Shaping a minibinder against a MoaD/ThiS family protein

Our starting design is a helical minibinder of 90 residues that lays its third and fourth helices across a MoaD/ThiS family protein from a Bacillota bacterium. Every structure and every verdict on binding here comes from prediction, and none has been measured.

The target sequence is: MKVKFFASIRDCAGVKEDTVAFSGTVGELLQFLSKRYGDSFRKAVLAGDQVSDRVIILVNGRNIVHLAGTDTVLGEEDEVSIFPVVAGG

The starting binder is: ENKIKEMIKKGELSKEEVIIFIRILAIYFGKGENEELIKDFKELYESDKKIAIELFVSQAESIAKKSGKGYSFEEFIDLIIELAEEFEKQ

The two are predicted to dock like this:
């Protein structure tokens, strides 16, 4: 699975992209990546157990809000892109 | 304008259109400067145009939902186009 990180999310991850052996939900992916990259990444992408409303996540070019959200299922050939929202409080 | 909305549905916005619209979102609805995100959009468009356009759509949907002003997605797109035209005149 390839995960791409953009703007402030890239700053938190310390890399532009990563290739990980992972299958599970988007929520599980974010927990996995948070252990890998640390608390600054976790605070950027998660609100408790849910995907933060401060990020946009695309799976194979489709926003997870149009899929199953946090519960969207991922396979090893999927591509995930994580962006900060432009407008936010 | 109606052509721009049709192009959004088809995933056919030009690089220049995507970049202007993202810049408008950052300036008028964000914290202003977001040049790192603009650079990322340029790179993303070159590697995968349809993903770049979907990201713009996703950003616009998020702002319209959070505004609390009752904008439909299409009404918000009209506003972005109008602001982009005003921005280009300056």
């Amino acid at each position: 699975m390839k995960v791409k990180f953009f703007a402030s999310i890239r700053d938190c991850a310390g890399v532009k992209e990563d290739t990980v052996a992972f299958s599970g939900t988007v929520g599980e992916l974010l927990q996995f990546l948070s252990k890998r990259y640390g608390d600054s990444f976790r605070k950027a992408v998660l609100a408790g157990d849910q995907v933060s409303d401060r990020v946009i996540i695309l799976v194979n070019g489709r926003n997870i809000v149009h899929l199953a959200g946090t519960d969207t299922v991922l396979g090893e050939e999927d591509e995930v892109s994580i962006f900060p929202v432009v407008a936010g409080g | 304008e109606n052509k721009i909305k049709e192009m959004i549905k088809k995933g056919e916005l030009s690089k220049e259109e995507v970049i202007i619209f993202i810049r408008i979102l950052a300036i008028y609805f964000g914290k202003g400067e977001n040049e790192e995100l603009i650079k990322d959009f340029k790179e993303l468009y070159e590697s995968d145009k349809k993903i770049a356009i979907e990201l713009f759509v996703s950003q616009a949907e998020s702002i319209a939902k959070k505004s609390g002003k009752g904008y439909s997605f299409e009404e918000f797109i009209d506003l972005i186009i109008e602001l982009a035209e005003e921005f280009e005149k300056q």

On the binder's helix 3, E36 and D40 form salt bridges with the target's R10, L37 rests against target A7 and V86, and L44 meets target F83. On helix 4, L55 covers the target's strand residues I56 and F83, while S58 and E61 hydrogen-bond to its N63 and H66. Binder Q59 hydrogen-bonds to the backbone of P84 and V86, where the target's last strand runs into its C-terminal tail.

Each mutant carries one or more swaps in the binder and is compared with the incumbent, the best design up to that point.

We begin with S62→A + I63→G, which comes out ahead in the prediction. Both swaps are on helix 4, facing the target's tail. S62 only grazed target V85, whereas alanine settles against it, a sensible match of methyl group to valine. Glycine gives up most of the contact I63 had with target A87. Meanwhile, binder F29 gains a backbone hydrogen bond with target G88, and binder K66 trades its hydrogen bond to the backbone of target D53 for a salt bridge. Removing bulk may let the tail lie closer, though neither swap is tested alone. This becomes the incumbent.

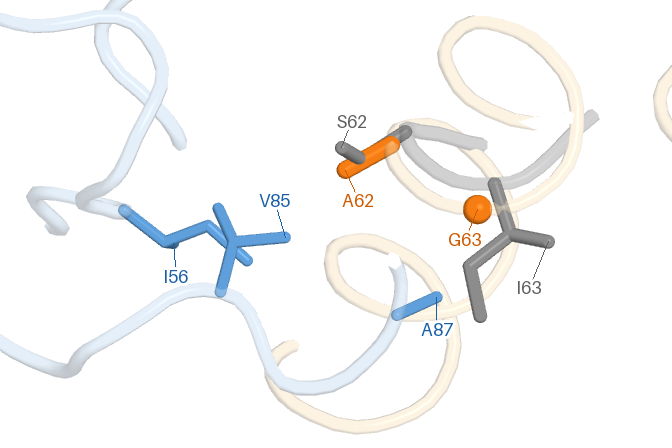
S62→A + I63→G near target I56, V85 and A87, with old side chains in gray, new ones in orange and target residues in blue. In every panel, a dashed line is a polar contact in that particular model; the text goes by what most predictions agree on, which may be fewer bonds.

G63→D falls far behind in the prediction. Glycine sat just within reach of target A87, and with aspartate there the complex can no longer be modelled with confidence. A plausible reading is that a charged group is costly beside a stretch of tail with no positive side chain to answer it. We keep glycine.

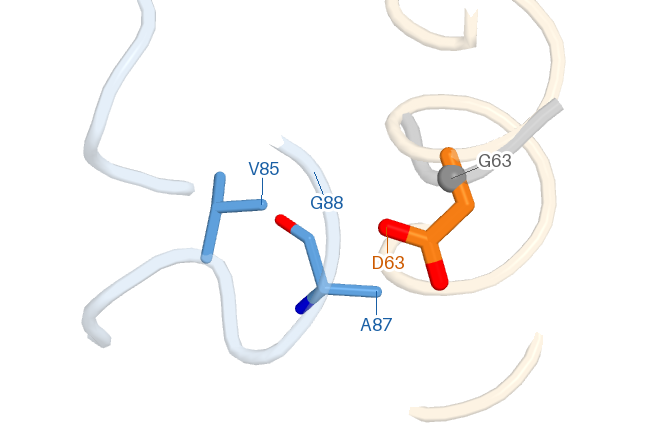
G63→D with target V85, A87 and G88.

The calculation favors F41→L + G63→A. Position 41, on helix 3, has no consistent contact with the target as either residue, and A63 brushes target A87 as lightly as glycine did. The changes appear elsewhere: binder A26 now meets target V86, L37 shifts from V86 to target A7, and E54 reaches target L58. Alanine generally steadies a helix better than glycine, and leucine may adjust the binder's own packing, but we cannot divide the credit. Both swaps are carried forward.

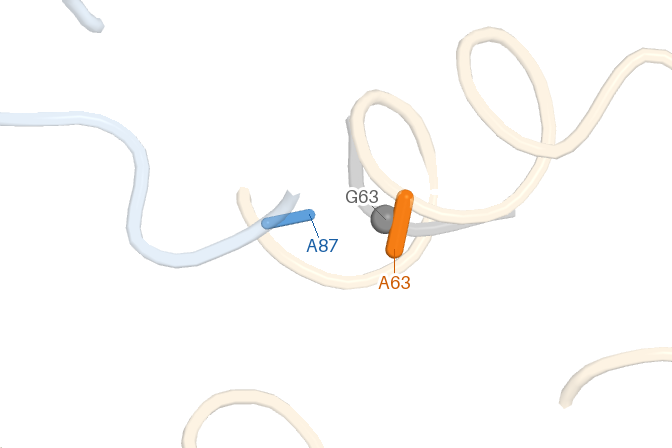
G63→A beside target A87.

Q59→M + K66→Y is strongly disfavored by the calculation, which finds no reliable placement for the binder. In the incumbent, Q59 lies against target I56 and V86 and hydrogen-bonds to the target backbone, while K66 pairs with target D53 and leans on V85 and A87. Methionine cannot reproduce the amide's hydrogen bonds, and tyrosine has no charge for the salt bridge. Either loss, or the bulk of the ring, could matter. The incumbent stays.

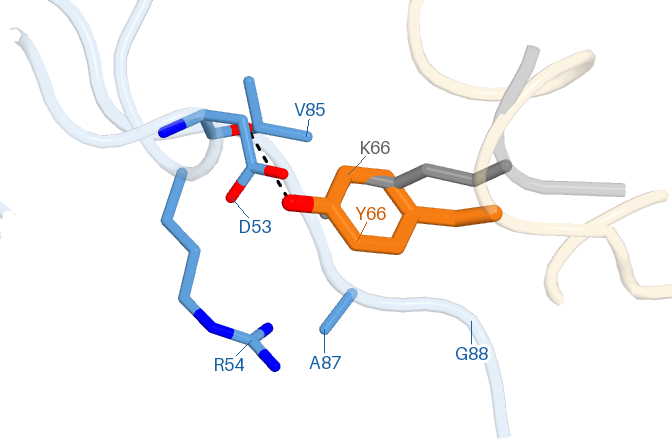
K66→Y among target D53, R54, V85, A87 and G88.

With I51→M + K66→L + E74→D, the design moves ahead in the prediction. On helix 4, I51 touched target G61, whereas methionine reaches L58, a more substantial hydrophobic partner. L66 keeps the contact with target A87 but gives up V85 and the salt bridge to D53, so that ion pair is evidently dispensable in this combination. Position 74, on helix 5, stays off the interface. Better nonpolar packing is a reasonable guess at the cause, and all three swaps enter the incumbent.

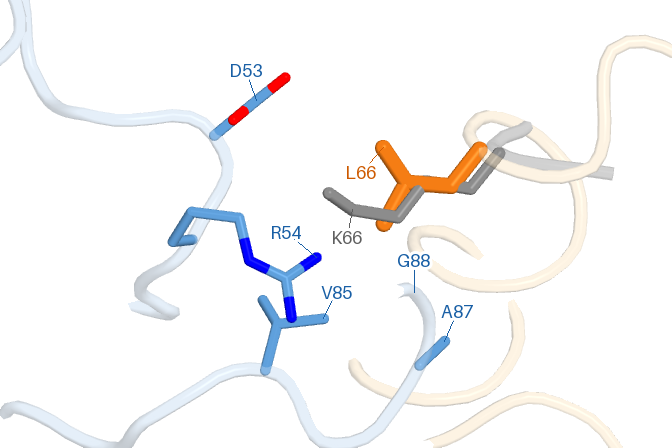
K66→L with target D53, R54, V85, A87 and G88.

E61→D + L66→Y comes out behind in the prediction. Binder E61 hydrogen-bonded to target H66, and aspartate, a carbon shorter, loses that hold. At the binder's own position 66, tyrosine lies against target G88 where leucine met A87. Binder A26 also comes away from target V86. Either swap could be responsible, and neither is kept. Notice that the complex still forms with tyrosine here, which casts suspicion on Q59→M in the earlier collapse.

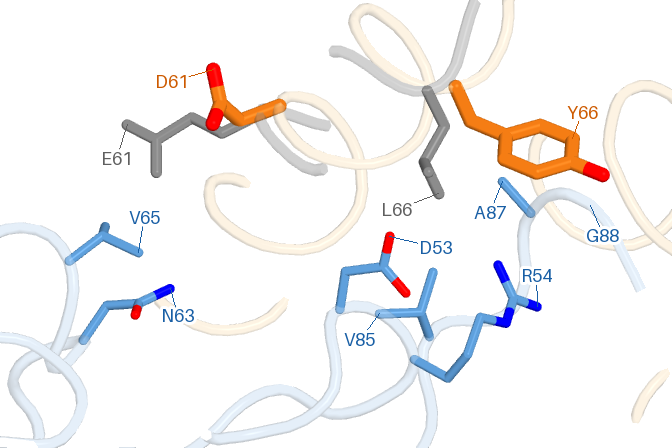
E61→D + L66→Y with target D53, R54, N63, V65, V85, A87 and G88.

L66→S, on its own, is disfavored by the calculation. Leucine sat firmly against target A87, while serine merely skims A87 and G88. Binder L37 and Q59 pick up contacts with target V86 and V85 respectively, without making up the difference. The inference is that this end of helix 4 benefits from a nonpolar side chain long enough to reach the tail. Leucine remains.

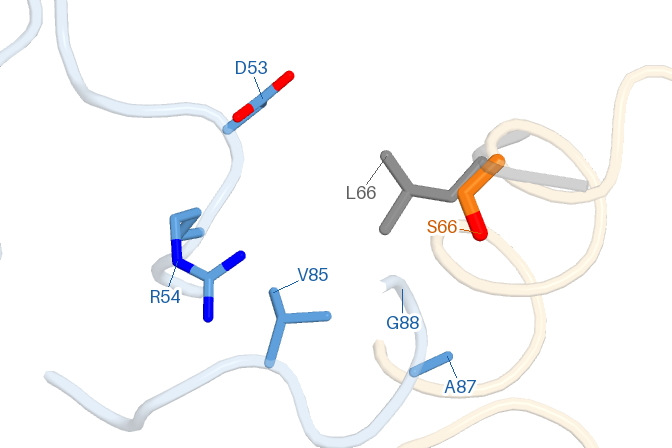
L66→S near target D53, R54, V85, A87 and G88.

The prediction puts E36→S + L44→N + L55→N behind the incumbent. S36 still touches target A7, but its salt bridge to R10 becomes a hydrogen bond. N44 leaves target F83 and only grazes F6, and N55 keeps F83 but loses I56. Binder M51 and A26 lose their partners too, and binder D48 comes near the like-charged target E79. Putting polar amides over a hydrophobic patch is a likely cost, although the swaps are not separated. None is retained.

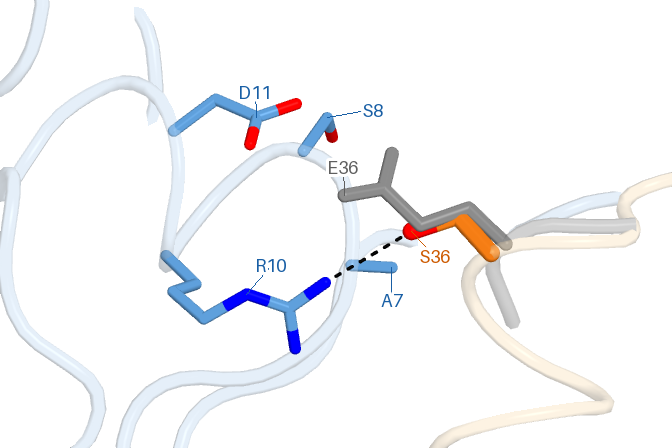
E36→S beside target A7, S8, R10 and D11.

L55→A + A62→V comes out about level in the prediction. Alanine at 55 holds on to target F83 and lets go of I56, while valine at 62 adds I56 to its existing contact with target V85. One helix 4 position seems to take over coverage that the other surrenders, which suggests that covering I56 matters more than which residue does it. The incumbent is unchanged.

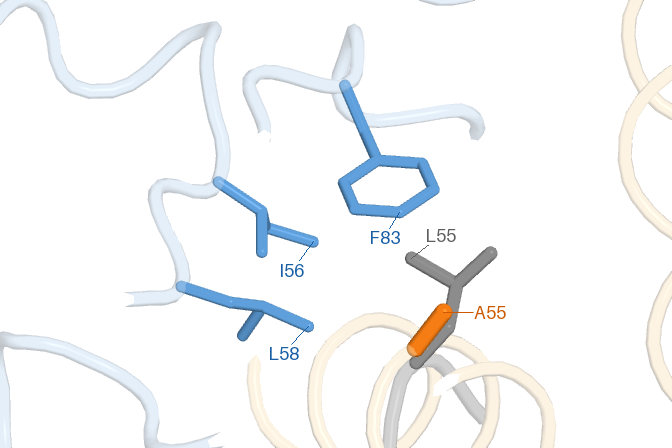
L55→A with target I56, L58 and F83.

The calculation has no real preference between E36→D + L37→M and the incumbent. Aspartate loses the salt bridge to target R10 and remains close to the negative D11. Methionine extends the reach of position 37 from target A7 to P84 and V86. The extra packing may offset the lost ion pair, or both may matter little, since binder D40 still pairs with R10. Neither swap is adopted.

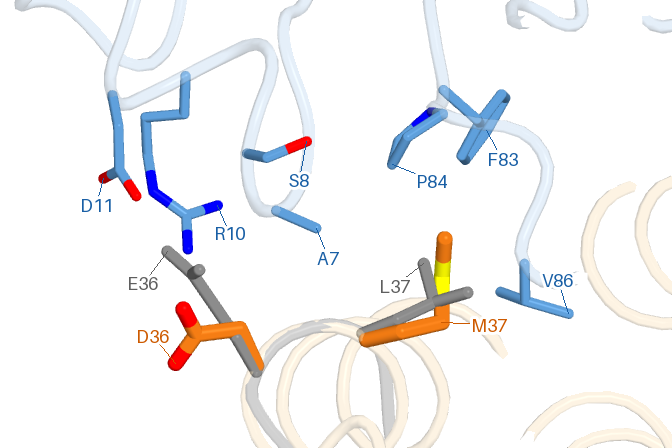
E36→D + L37→M with target A7, S8, R10, D11, F83, P84 and V86.

For E36→K + L37→F, the predicted result is essentially a tie. Reversing the charge switches the salt bridge from target R10 to its neighbor D11, so this edge of the site offers a partner for either sign. Phenylalanine spreads over target A7, P84 and V86, as methionine did, while binder A26 loses V86. More contact at 37 again brings no net gain, and the incumbent stands.

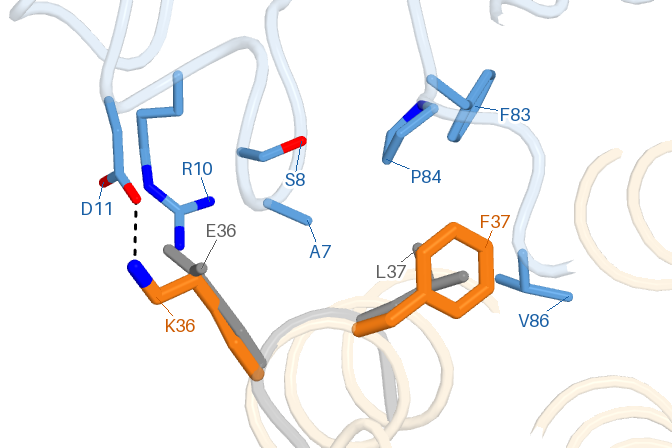
E36→K + L37→F with target A7, S8, R10, D11, F83, P84 and V86.

L55→K + L66→M lands far behind in the prediction, with no trustworthy arrangement of the complex. The leucines had covered target I56 and F83 from position 55, and target A87 from 66. Methionine is a mild replacement, whereas lysine brings a charge into the middle of the hydrophobic patch. That makes lysine the likelier cause, though it is not tested alone. Both leucines stay.

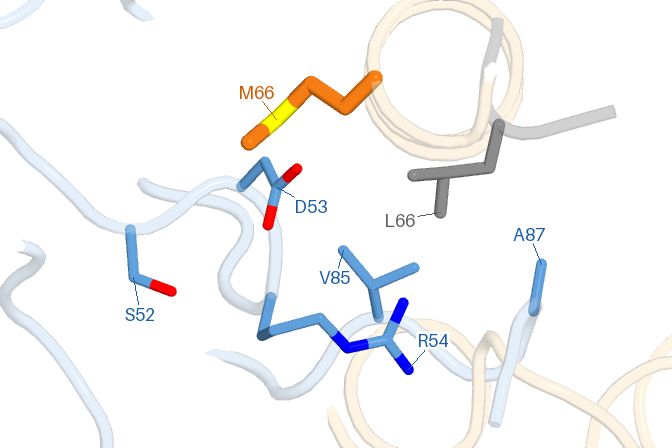
L66→M, with the mutant laid onto the earlier design's pose, near target S52, D53, R54, V85 and A87.

I53→N is favored by the calculation. This helix 4 position makes no lasting contact with the target before or after the swap, and the rest of the interface is unchanged. The contacts therefore do not explain the gain, which may arise within the binder itself. N53 joins the incumbent.

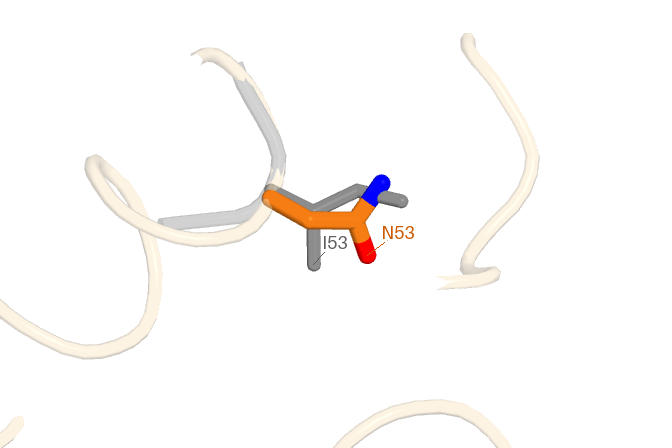
I53→N, with no target residue close enough to be drawn.

A60→V + S67→H trails the incumbent in the prediction. Neither original helix 4 residue engaged the target, and V60 does not either. Histidine does, resting against target A87 and hydrogen-bonding to its backbone. But binder L66 loses A87, the backbone bond of binder F29 slips from target G88 to G89, and binder L25 replaces A26 against target V86. The new contact may come at the price of displacing the tail, or the branched valine may sit poorly in the helix. Both swaps are dropped.

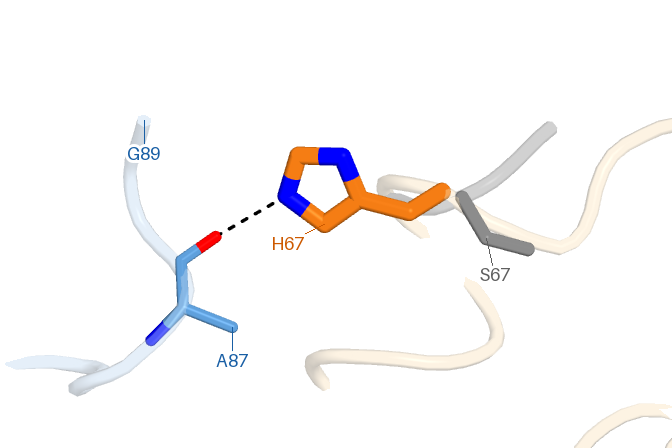
S67→H with target A87 and G89.

A26→S + K65→R leaves the prediction about where it was. On helix 2, serine loosens the contact that alanine made with target V86. On helix 4, arginine just reaches target D53, where lysine had no regular partner. Both changes are marginal, and the incumbent holds.

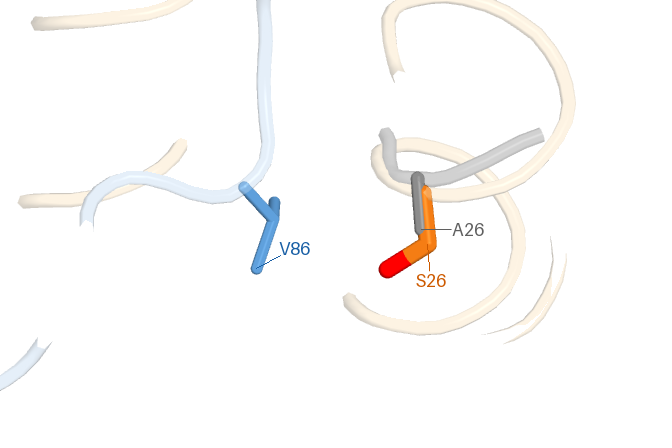
A26→S beside target V86.

The calculation heavily disfavors G32→K + A60→V. Neither position engages the target before or after, yet binder F29 loses its backbone bond to target G88 and A26 loses V86. New contacts from binder F29 to target A87 and from L66 to target R54 do not compensate. Glycine 32 lies in the loop after helix 2 and may permit a turn that lysine strains. However, A60→V appears in both mutants that break the bond to G88, so it too is suspect. Neither swap is kept.

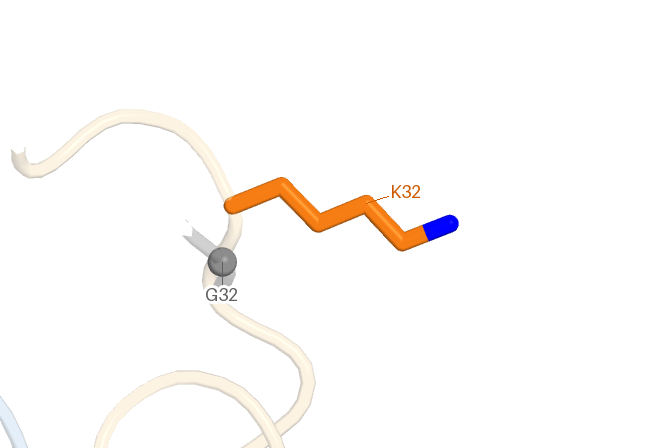
G32→K, with no target residue near enough to be shown.

The best design overall is thus the incumbent that emerged with I53→N. It carries F41→L + I51→M + I53→N + S62→A + I63→A + K66→L + E74→D, comes out far ahead of the start in the prediction, and has a confidently modelled interface.

Its sequence is: ENKIKEMIKKGELSKEEVIIFIRILAIYFGKGENEELIKDLKELYESDKKMANELFVSQAEAAAKLSGKGYSFDEFIDLIIELAEEFEKQ

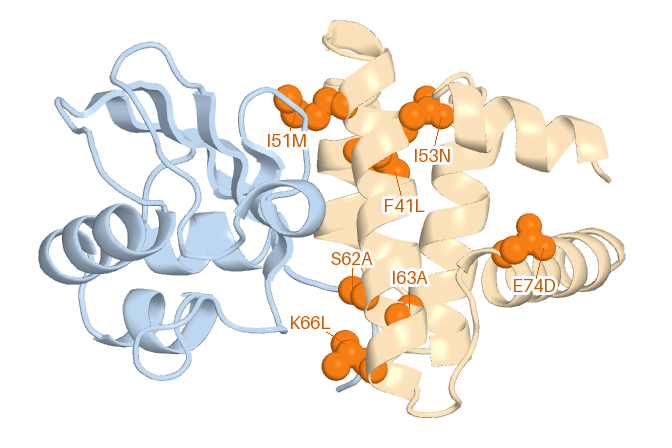
The final complex, with the target in pale blue, the binder in pale orange and side chains that differ from the start as orange spheres.

So what does this target want? The predictions favor nonpolar cover for its I56, L58 and F83, supplied here by binder L44, M51 and L55, with room to share that job with position 62. They favor designs that keep the polar contacts around this patch: binder D40 to target R10 and the A7 backbone, S58 to target N63, Q59 to the target's P84 and V86 backbone, and E61 to target H66. These rest on less direct evidence, since D40 and S58 are never changed and the others change only in company. Binder positions 36 and 37 are more forgiving, accepting either charge at 36 and larger hydrophobic residues at 37.

Along the target's tail, the predictions favor small nonpolar residues at binder positions 62 and 63, leucine at 66, and a backbone hydrogen bond from binder F29 to target G88. The clearest things to avoid are aspartate at 63 and serine in place of leucine at 66. The combined mutants also warn against polar or charged residues at 55, tyrosine at 66, and replacing Q59, G32 or A60.